User: A serine in the glycine-flanked motif typical of esterases marks this site on a Brochothrix esterase. How should I read mutations in a 94-residue minibinder against it?

Target: MALLKLNFYSQHLGMATNVNVLFPEQAIEEELQLVYLLHGLSDDSNAWLNNSSVSRYIMGKPIVVVMPEVGRSFYHDIGEGANYYRYLSEELPKQIAYFINRRIPSDRTHVMGLSMGGFGALKWGLNQADKFATVGSFSGAMYLEQLWEDDANRNTEFTRLFGKKENISQSVNDLEHAYCHAEKVNPQLVVRQYCGDLDYLYKYNQRLKTFAEQRALDYRFSIGQGESHTWSYWDKSLARALREIY

Starting binder: GEEQLEAMEAMYLQVIAELRRRGESREYINYLQDSLDNTRAQIAEVRAKMAAGDSPELRAELEKLRQNVANFLNNIHDPLRMDRADLDAFLAQL

Predicted starting complex, target first:
Amino acid sequence: MALLKLNFYSQHLGMATNVNVLFPEQAIEEELQLVYLLHGLSDDSNAWLNNSSVSRYIMGKPIVVVMPEVGRSFYHDIGEGANYYRYLSEELPKQIAYFINRRIPSDRTHVMGLSMGGFGALKWGLNQADKFATVGSFSGAMYLEQLWEDDANRNTEFTRLFGKKENISQSVNDLEHAYCHAEKVNPQLVVRQYCGDLDYLYKYNQRLKTFAEQRALDYRFSIGQGESHTWSYWDKSLARALREIY
Amino acid sequence: GEEQLEAMEAMYLQVIAELRRRGESREYINYLQDSLDNTRAQIAEVRAKMAAGDSPELRAELEKLRQNVANFLNNIHDPLRMDRADLDAFLAQL
């Protein structure tokens, strides 16, 4: 198992950025799986390494795990050189293919994440569904318009990121809009959602369940009985999600 | 009264400390800390208006404070073991 700690200049970010990559050096002859693993709001590219057993879960398996860093951006193009969605969706895959000297096809490429990164995984994976086989969300901070309306504590930061609540509807940040797009572009896309029933974001995760159950994609919501917004739950859920890939 | 305002802040601090001990994520703890900071600002507004006596403005600030506390408690997944009757009794004293 190799850990690559990358630091490179991003054109879309206008700055150097960090990416951690777990690379299966002993599985070089096998068909590789690629997992983008996205961090939450208070975290960085080290969060999954520091708080989970991801390296143990993929040991001996042909799985590459890529952990980028996006600060508090909600994986959004903030503008004026802080274009985190374009960095993620256009630049990062090219840089990873270059650094690992491999192109991994879309039917072996996956995106997953927790909280803000659960939103990010759904945003990226659904809006670019032809690039992915699986989208996974752990306690996703989804339905940004509703989250903004329900929680005045988010007003300042969400105004800075998105401008107005109305800018979310029909945009790449509108997950129902993205879900409908994904069905047309890649009807084979697999969507896996995880959330504890004591998580403060549970009601937003239930809303996605209600919507997605009326749709055609291969969708499953795994509810963590008695679980909250914790690394313990995200670690267990990651292990389950990775077993479905390989 | 003033006792209820102090009890309110103490409750937030106790809940946040307990959730830290239970290993809740940094993201969730930071969210709860922001809620405490907003509640502290509202308590300061209430105290200022209490000095002027009972008024419609005081009653409006007390209702805002009560609603924010209710929202905080609704976002807490079982660390206080506060049932509905205890919550209602606590809010009624505001």

Model: Compare each with the current lead, initially the starting binder. All structures and binding effects here are computed, and only experiments could confirm them. Residues belong to the binder unless labelled as the target's.

User: The starting binder has no reliable pose, so its contacts are unknown. In what direction, if any, would E27L in helix 2 move binding?

Model: Downward, by prediction. Leucine replaces a charge with hydrocarbon, but no dependable pose emerges to explain the loss.

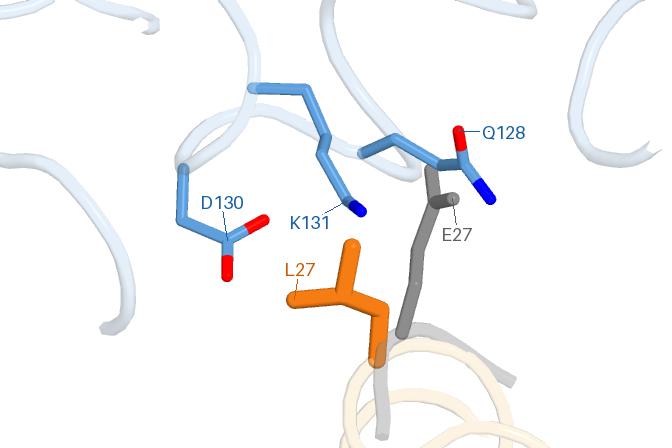
E27L near target Q128, D130 and K131, with the old binder overlaid on the new pose; the old side chain is gray, the new orange and target residues blue. Here and below, any dashes link polar atoms that lie close in one sampled model; the discussion ignores those that don't recur across predictions.

User: What's the binding outcome of E27N?

Model: A predicted reduction, again without a settled pose. Polarity alone apparently cannot replace this glutamate.

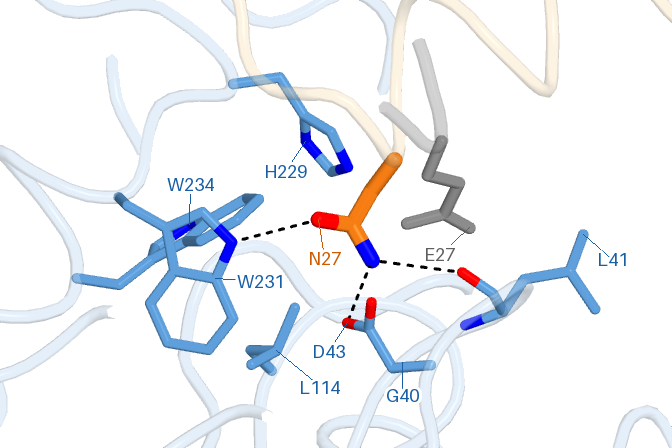
E27N near target L41, D43 and H229.

User: Does pairing E24N in a loop with S35D in helix 2 tend to improve or spoil binding?

Model: It tends to spoil predicted binding. One acid goes and another arrives, but their effects cannot be separated.

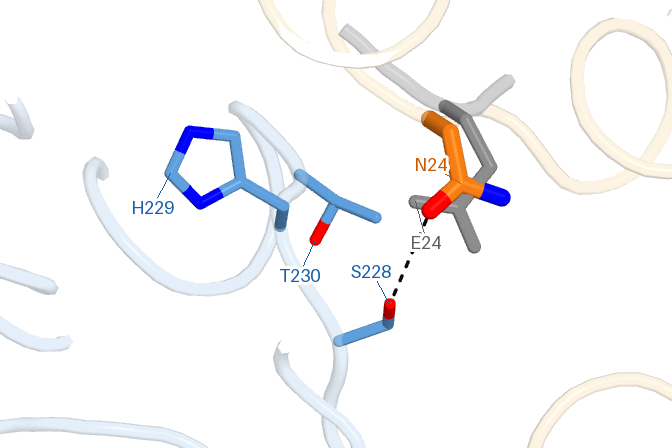
E24N near target S228, H229 and T230.

User: Which way would E24Y and E27F, plus H77D in helix 3, move binding?

Model: Downward, as modelled. Two acids become aromatic and a histidine becomes acidic, with no trustworthy contacts to show which matters.

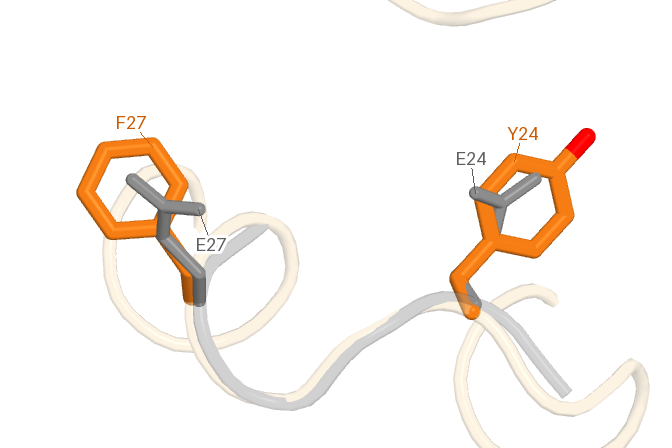
E27F and E24Y, with the old binder overlaid on the new pose and no target residue in range.

User: What's the outcome of E27D?

Model: A computed reduction. The pose stays uncertain, but aspartate keeps the charge, so glutamate's extra length may matter.

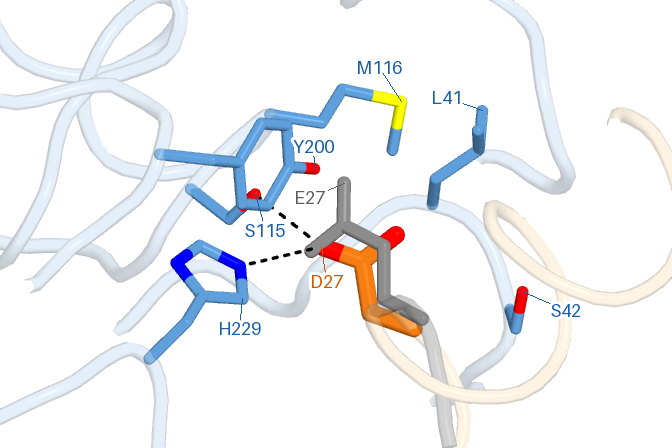
E27D near target L41, S115 and H229.

User: Does E27S with H77D improve or spoil binding?

Model: It is expected to spoil it. Contacts remain unknown, though the result fits a preference for glutamate at 27. H77D could also contribute.

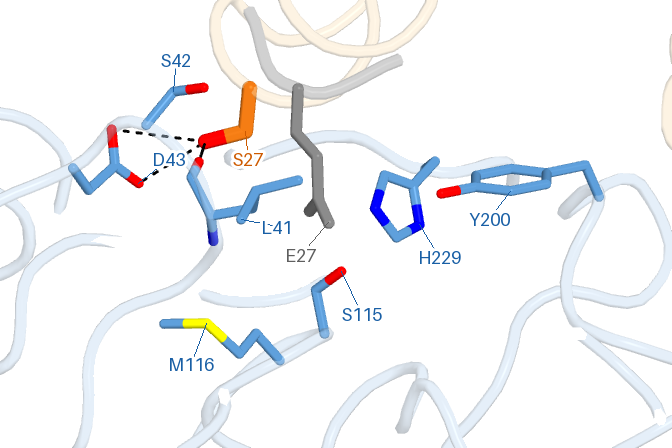
E27S near target S42, S115 and H229.

User: Where would S25G in the loop and Y31W in helix 2 move binding?

Model: Downward, by prediction. Glycine's flexibility or tryptophan's bulk could be responsible, and there is no firm pose to consult.

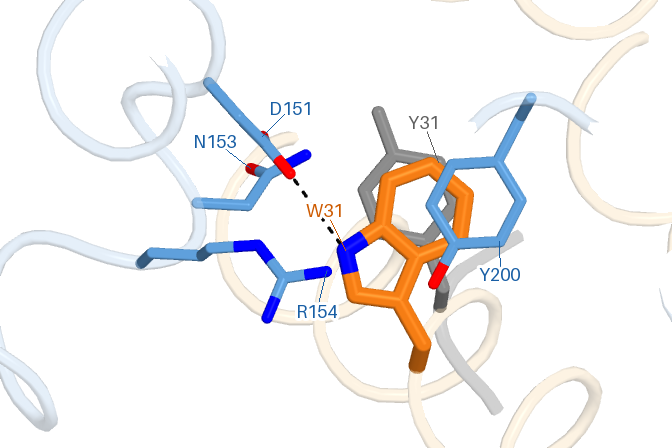
Y31W near target D151, N153, R154 and Y200.

User: What's the outcome of E24R with Y31M?

Model: A modelled reduction, so the starting binder remains the current lead. This step reverses a charge and removes a ring, without revealing reliable contacts.

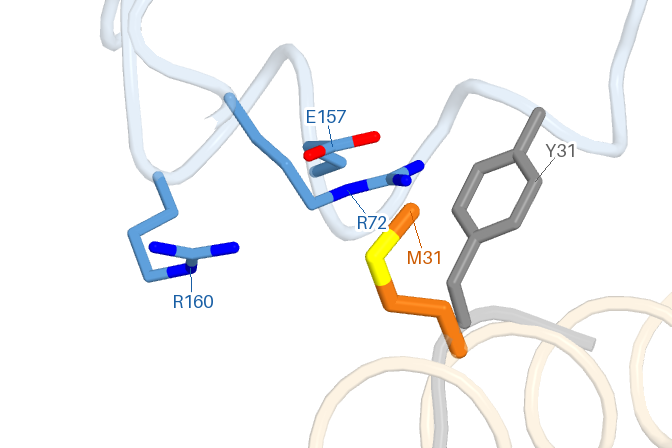
Y31M near target R72, E157 and R160, with the old binder overlaid on the new pose.

User: Does D78A in helix 3 improve or spoil binding?

Model: It tends to improve predicted binding and becomes the current lead. A credible pose appears, with A78 resting against target L198. Burying a carboxylate beside leucine costs hydration without supplying a polar partner, so a methyl group probably suits this spot better.

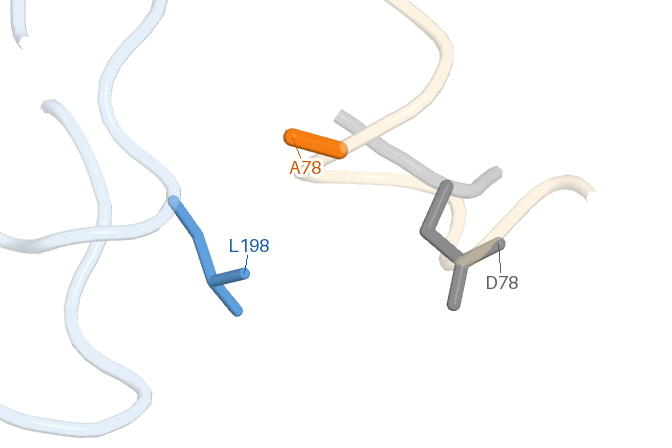
D78A beside target L198, with the old binder overlaid on the new pose.

User: In that lead, E24 hydrogen-bonds to target S228 and the backbone of target H229, while A78 meets target L198. Which way would E24L with A78V move binding?

Model: Downward, as computed, and the pose becomes uncertain. Leucine's side chain cannot make those hydrogen bonds, while branched valine is bulkier than alanine and less comfortable in a helix. Either could explain the loss.

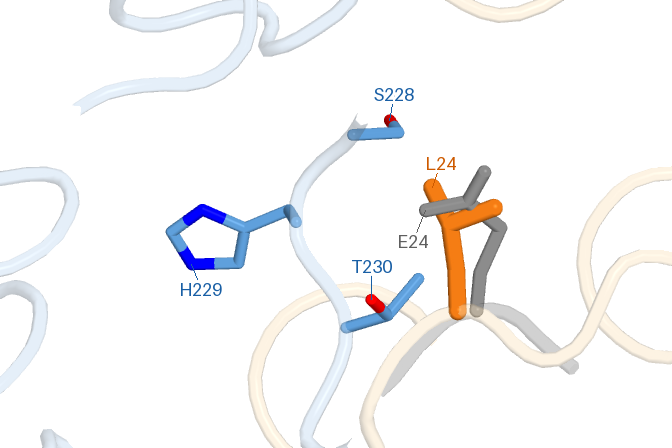
E24L near target S228, H229 and T230.

User: What's the outcome of L5F with Y28F? L5 in helix 1 has no lasting target contact, while Y28 in helix 2 lies against target Y200 and H229.

Model: A predicted improvement, and both carry forward. F28 keeps the same partners, suggesting that the ring suffices without its hydroxyl. F5 stays off the interface, so the contacts don't explain the gain.

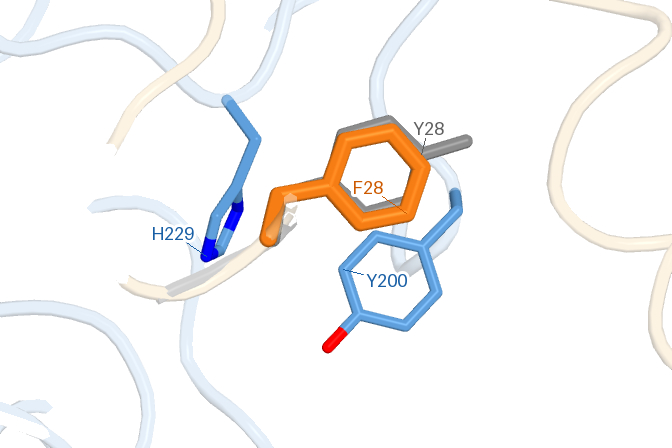
Y28F beside target Y200 and H229.

User: In helix 2, R26 forms a salt bridge with target D43, and S35 grazes target N153. E27 lies against target L41, hydrogen-bonding to its backbone and to target S115 and H229. Do R26Q, E27R and S35D together improve or spoil binding?

Model: They spoil modelled binding badly, leaving no reliable pose. Glutamine lacks the charge for the salt bridge, and arginine puts a large hydrogen-bond donor where glutamate serves as an acceptor. Both are plausible causes, though no mutation is isolated.

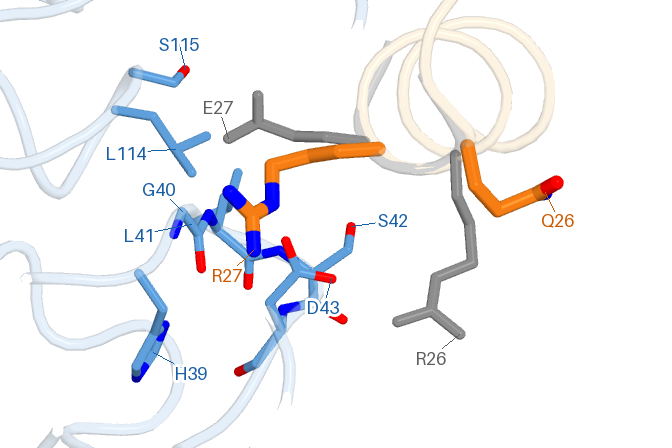
E27R and R26Q near target L41, D43 and S115, with the variant overlaid on the earlier pose.

User: N74 in helix 3 has no persistent target partner. In what direction, if any, would N74E move binding?

Model: No direction; the prediction stays about where it is. Glutamate finds no partner either, which probably explains the indifference. The current lead keeps N74.

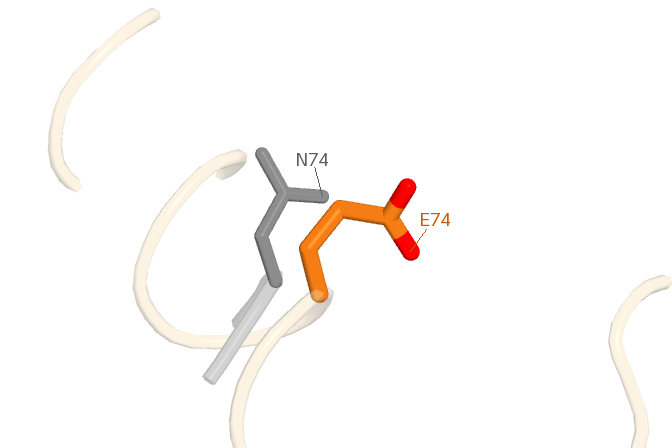
N74E, with no target residue close enough to draw.

User: Also in helix 3, N75 leans on target Y200, and P79 brushes target L198 and S228. What's the outcome of N75K with P79G?

Model: A large predicted reduction, with the pose no longer defined. Lysine may fit poorly against the tyrosine, or replacing rigid proline with glycine may loosen the backbone that positions A78.

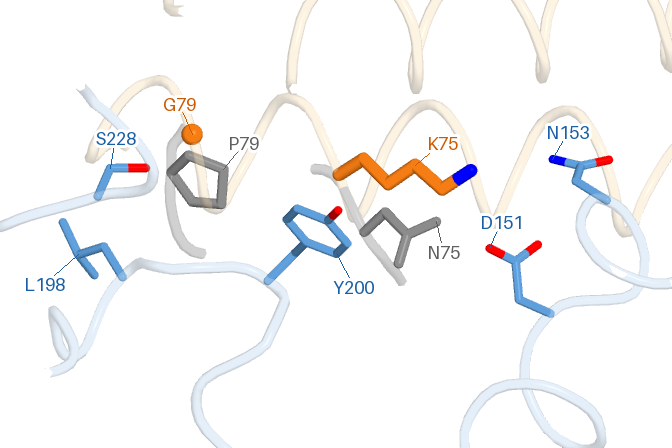
N75K and P79G near target L198, Y200 and S228.

User: Do R26E, E27D and R81Y improve or spoil binding? R26 pairs with target D43, E27 bonds to target L41, S115 and H229, and loop residue R81 skims target L198 and G226.

Model: They are expected to spoil it severely, and no dependable pose remains. E26 may repel target D43, and D27 may fall short of glutamate's partners, consistent with its earlier loss alone. The tyrosine's share is unknown.

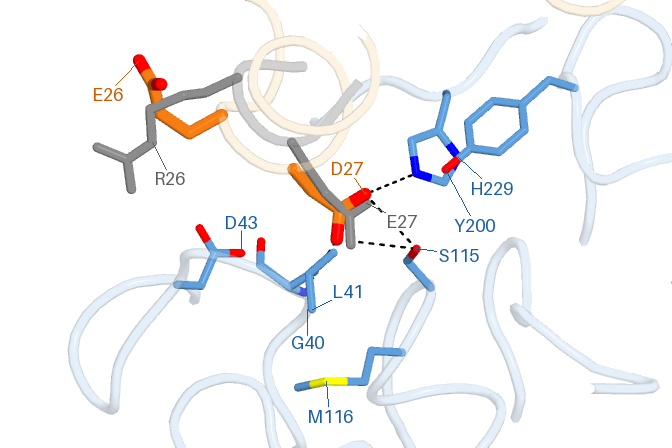
E27D and R26E near target L41, D43, S115 and H229.

User: Which way would R26G, F28E and N30Y move binding? R26 has its salt bridge, F28 sits against target Y200 and H229, and N30 in helix 2 just reaches target S42.

Model: Sharply downward, by prediction, with placement uncertain again. Losing the salt bridge, exchanging a packed ring for a charge, and crowding target S42 could each contribute.

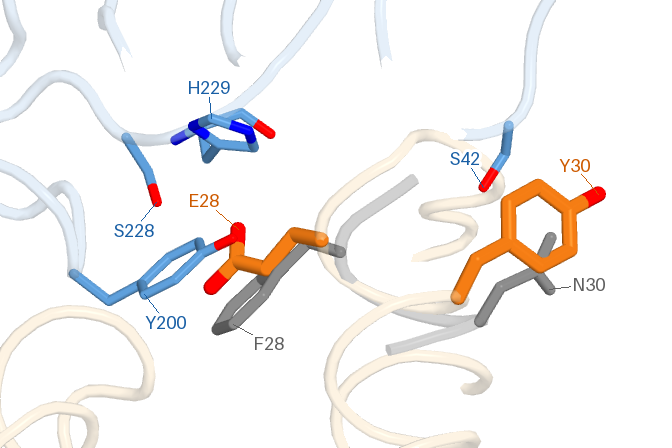
F28E and N30Y near target S42, Y200 and H229.

User: What's the outcome of N30D, D34M and K49L, all in helix 2? N30 lightly touches target S42, D34 grazes target R72, and K49 has no stable target contact.

Model: A computed improvement, and all three join the current lead. D30 hydrogen-bonds to target S42, M34 settles against target N153, and L49 remains off the interface. A carboxylate is a good acceptor for a serine hydroxyl, and flexible methionine can adapt to a neighboring surface. These firmer contacts may explain the gain, but the credit belongs to the group.

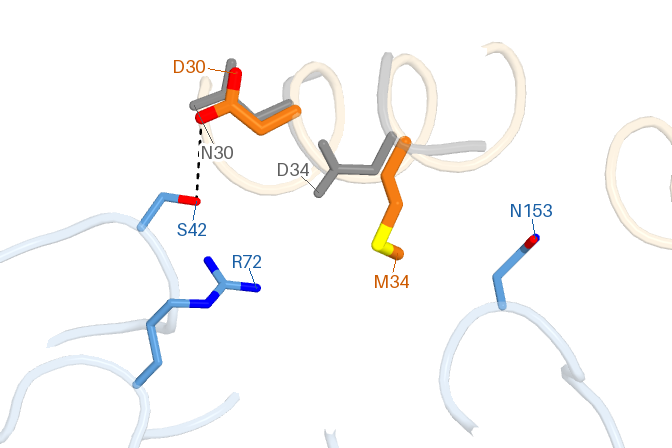
N30D and D34M near target S42, R72 and N153.

User: Do N74E and I76T in helix 3, with D83S in a loop, improve or spoil binding? None of the old residues consistently touches the target.

Model: They tend to improve predicted binding and are kept. The new residues make no steady target contacts either, so the interface offers no explanation. Since N74E alone changes little in an earlier lead, the other mutations or the combination may be responsible.

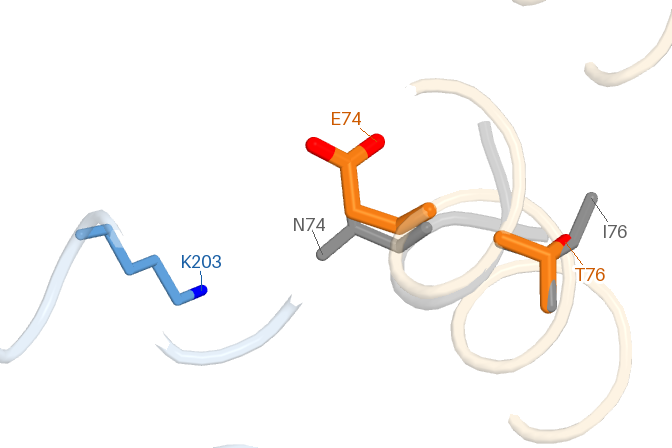
N74E and I76T near target K203.

User: Which design is best overall?

Model: The one from that step, carrying L5F, Y28F, N30D, D34M, K49L, N74E, I76T, D78A and D83S. It is predicted to bind far better than the start, with a confidently modelled interface.

Final binder: GEEQFEAMEAMYLQVIAELRRRGESREFIDYLQMSLDNTRAQIAEVRALMAAGDSPELRAELEKLRQNVANFLENTHAPLRMSRADLDAFLAQL

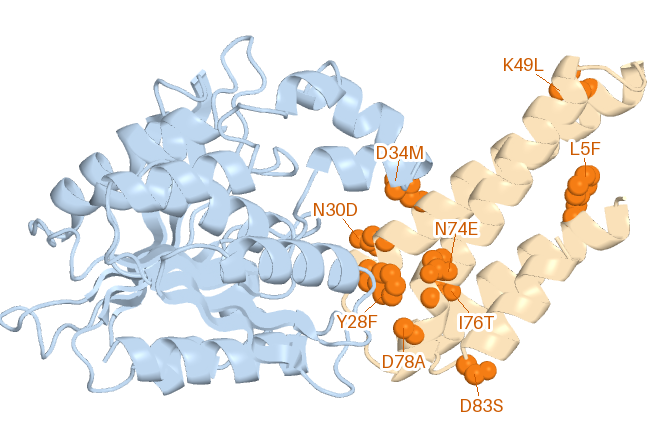
The final complex, with the target pale blue, the binder pale orange and side chains that differ from the start as orange spheres.

User: What does this target want from a binder?

Model: The predictions favor glutamate at 27, apparently for both charge and reach, bonding to target S115, H229 and the L41 backbone. They also favor small, nonpolar alanine over aspartate at 78, against target L198. Single mutations support both preferences.

Grouped mutations suggest an acceptor at 24 for target S228 and H229, a positive charge at 26, an aromatic ring at 28 against target Y200 and H229, aspartate at 30 for target S42, and methionine at 34 against target N153. R26's salt bridge, however, is not among the final contacts.

In the final model, S25 also bonds to the backbone of target H229, Y31 and N71 bond to target D151, and S35 and N38 bond to target N153. Y31 and N75 rest against target Y200, and R81 against target L198, though none of these contributions is isolated.

The predictions argue against shortening or neutralizing E27. More tentatively, they disfavor reversing the charges at 24, 26 or 27, removing the rings at 28 or 31, and disturbing N75 and P79 around the alanine contact.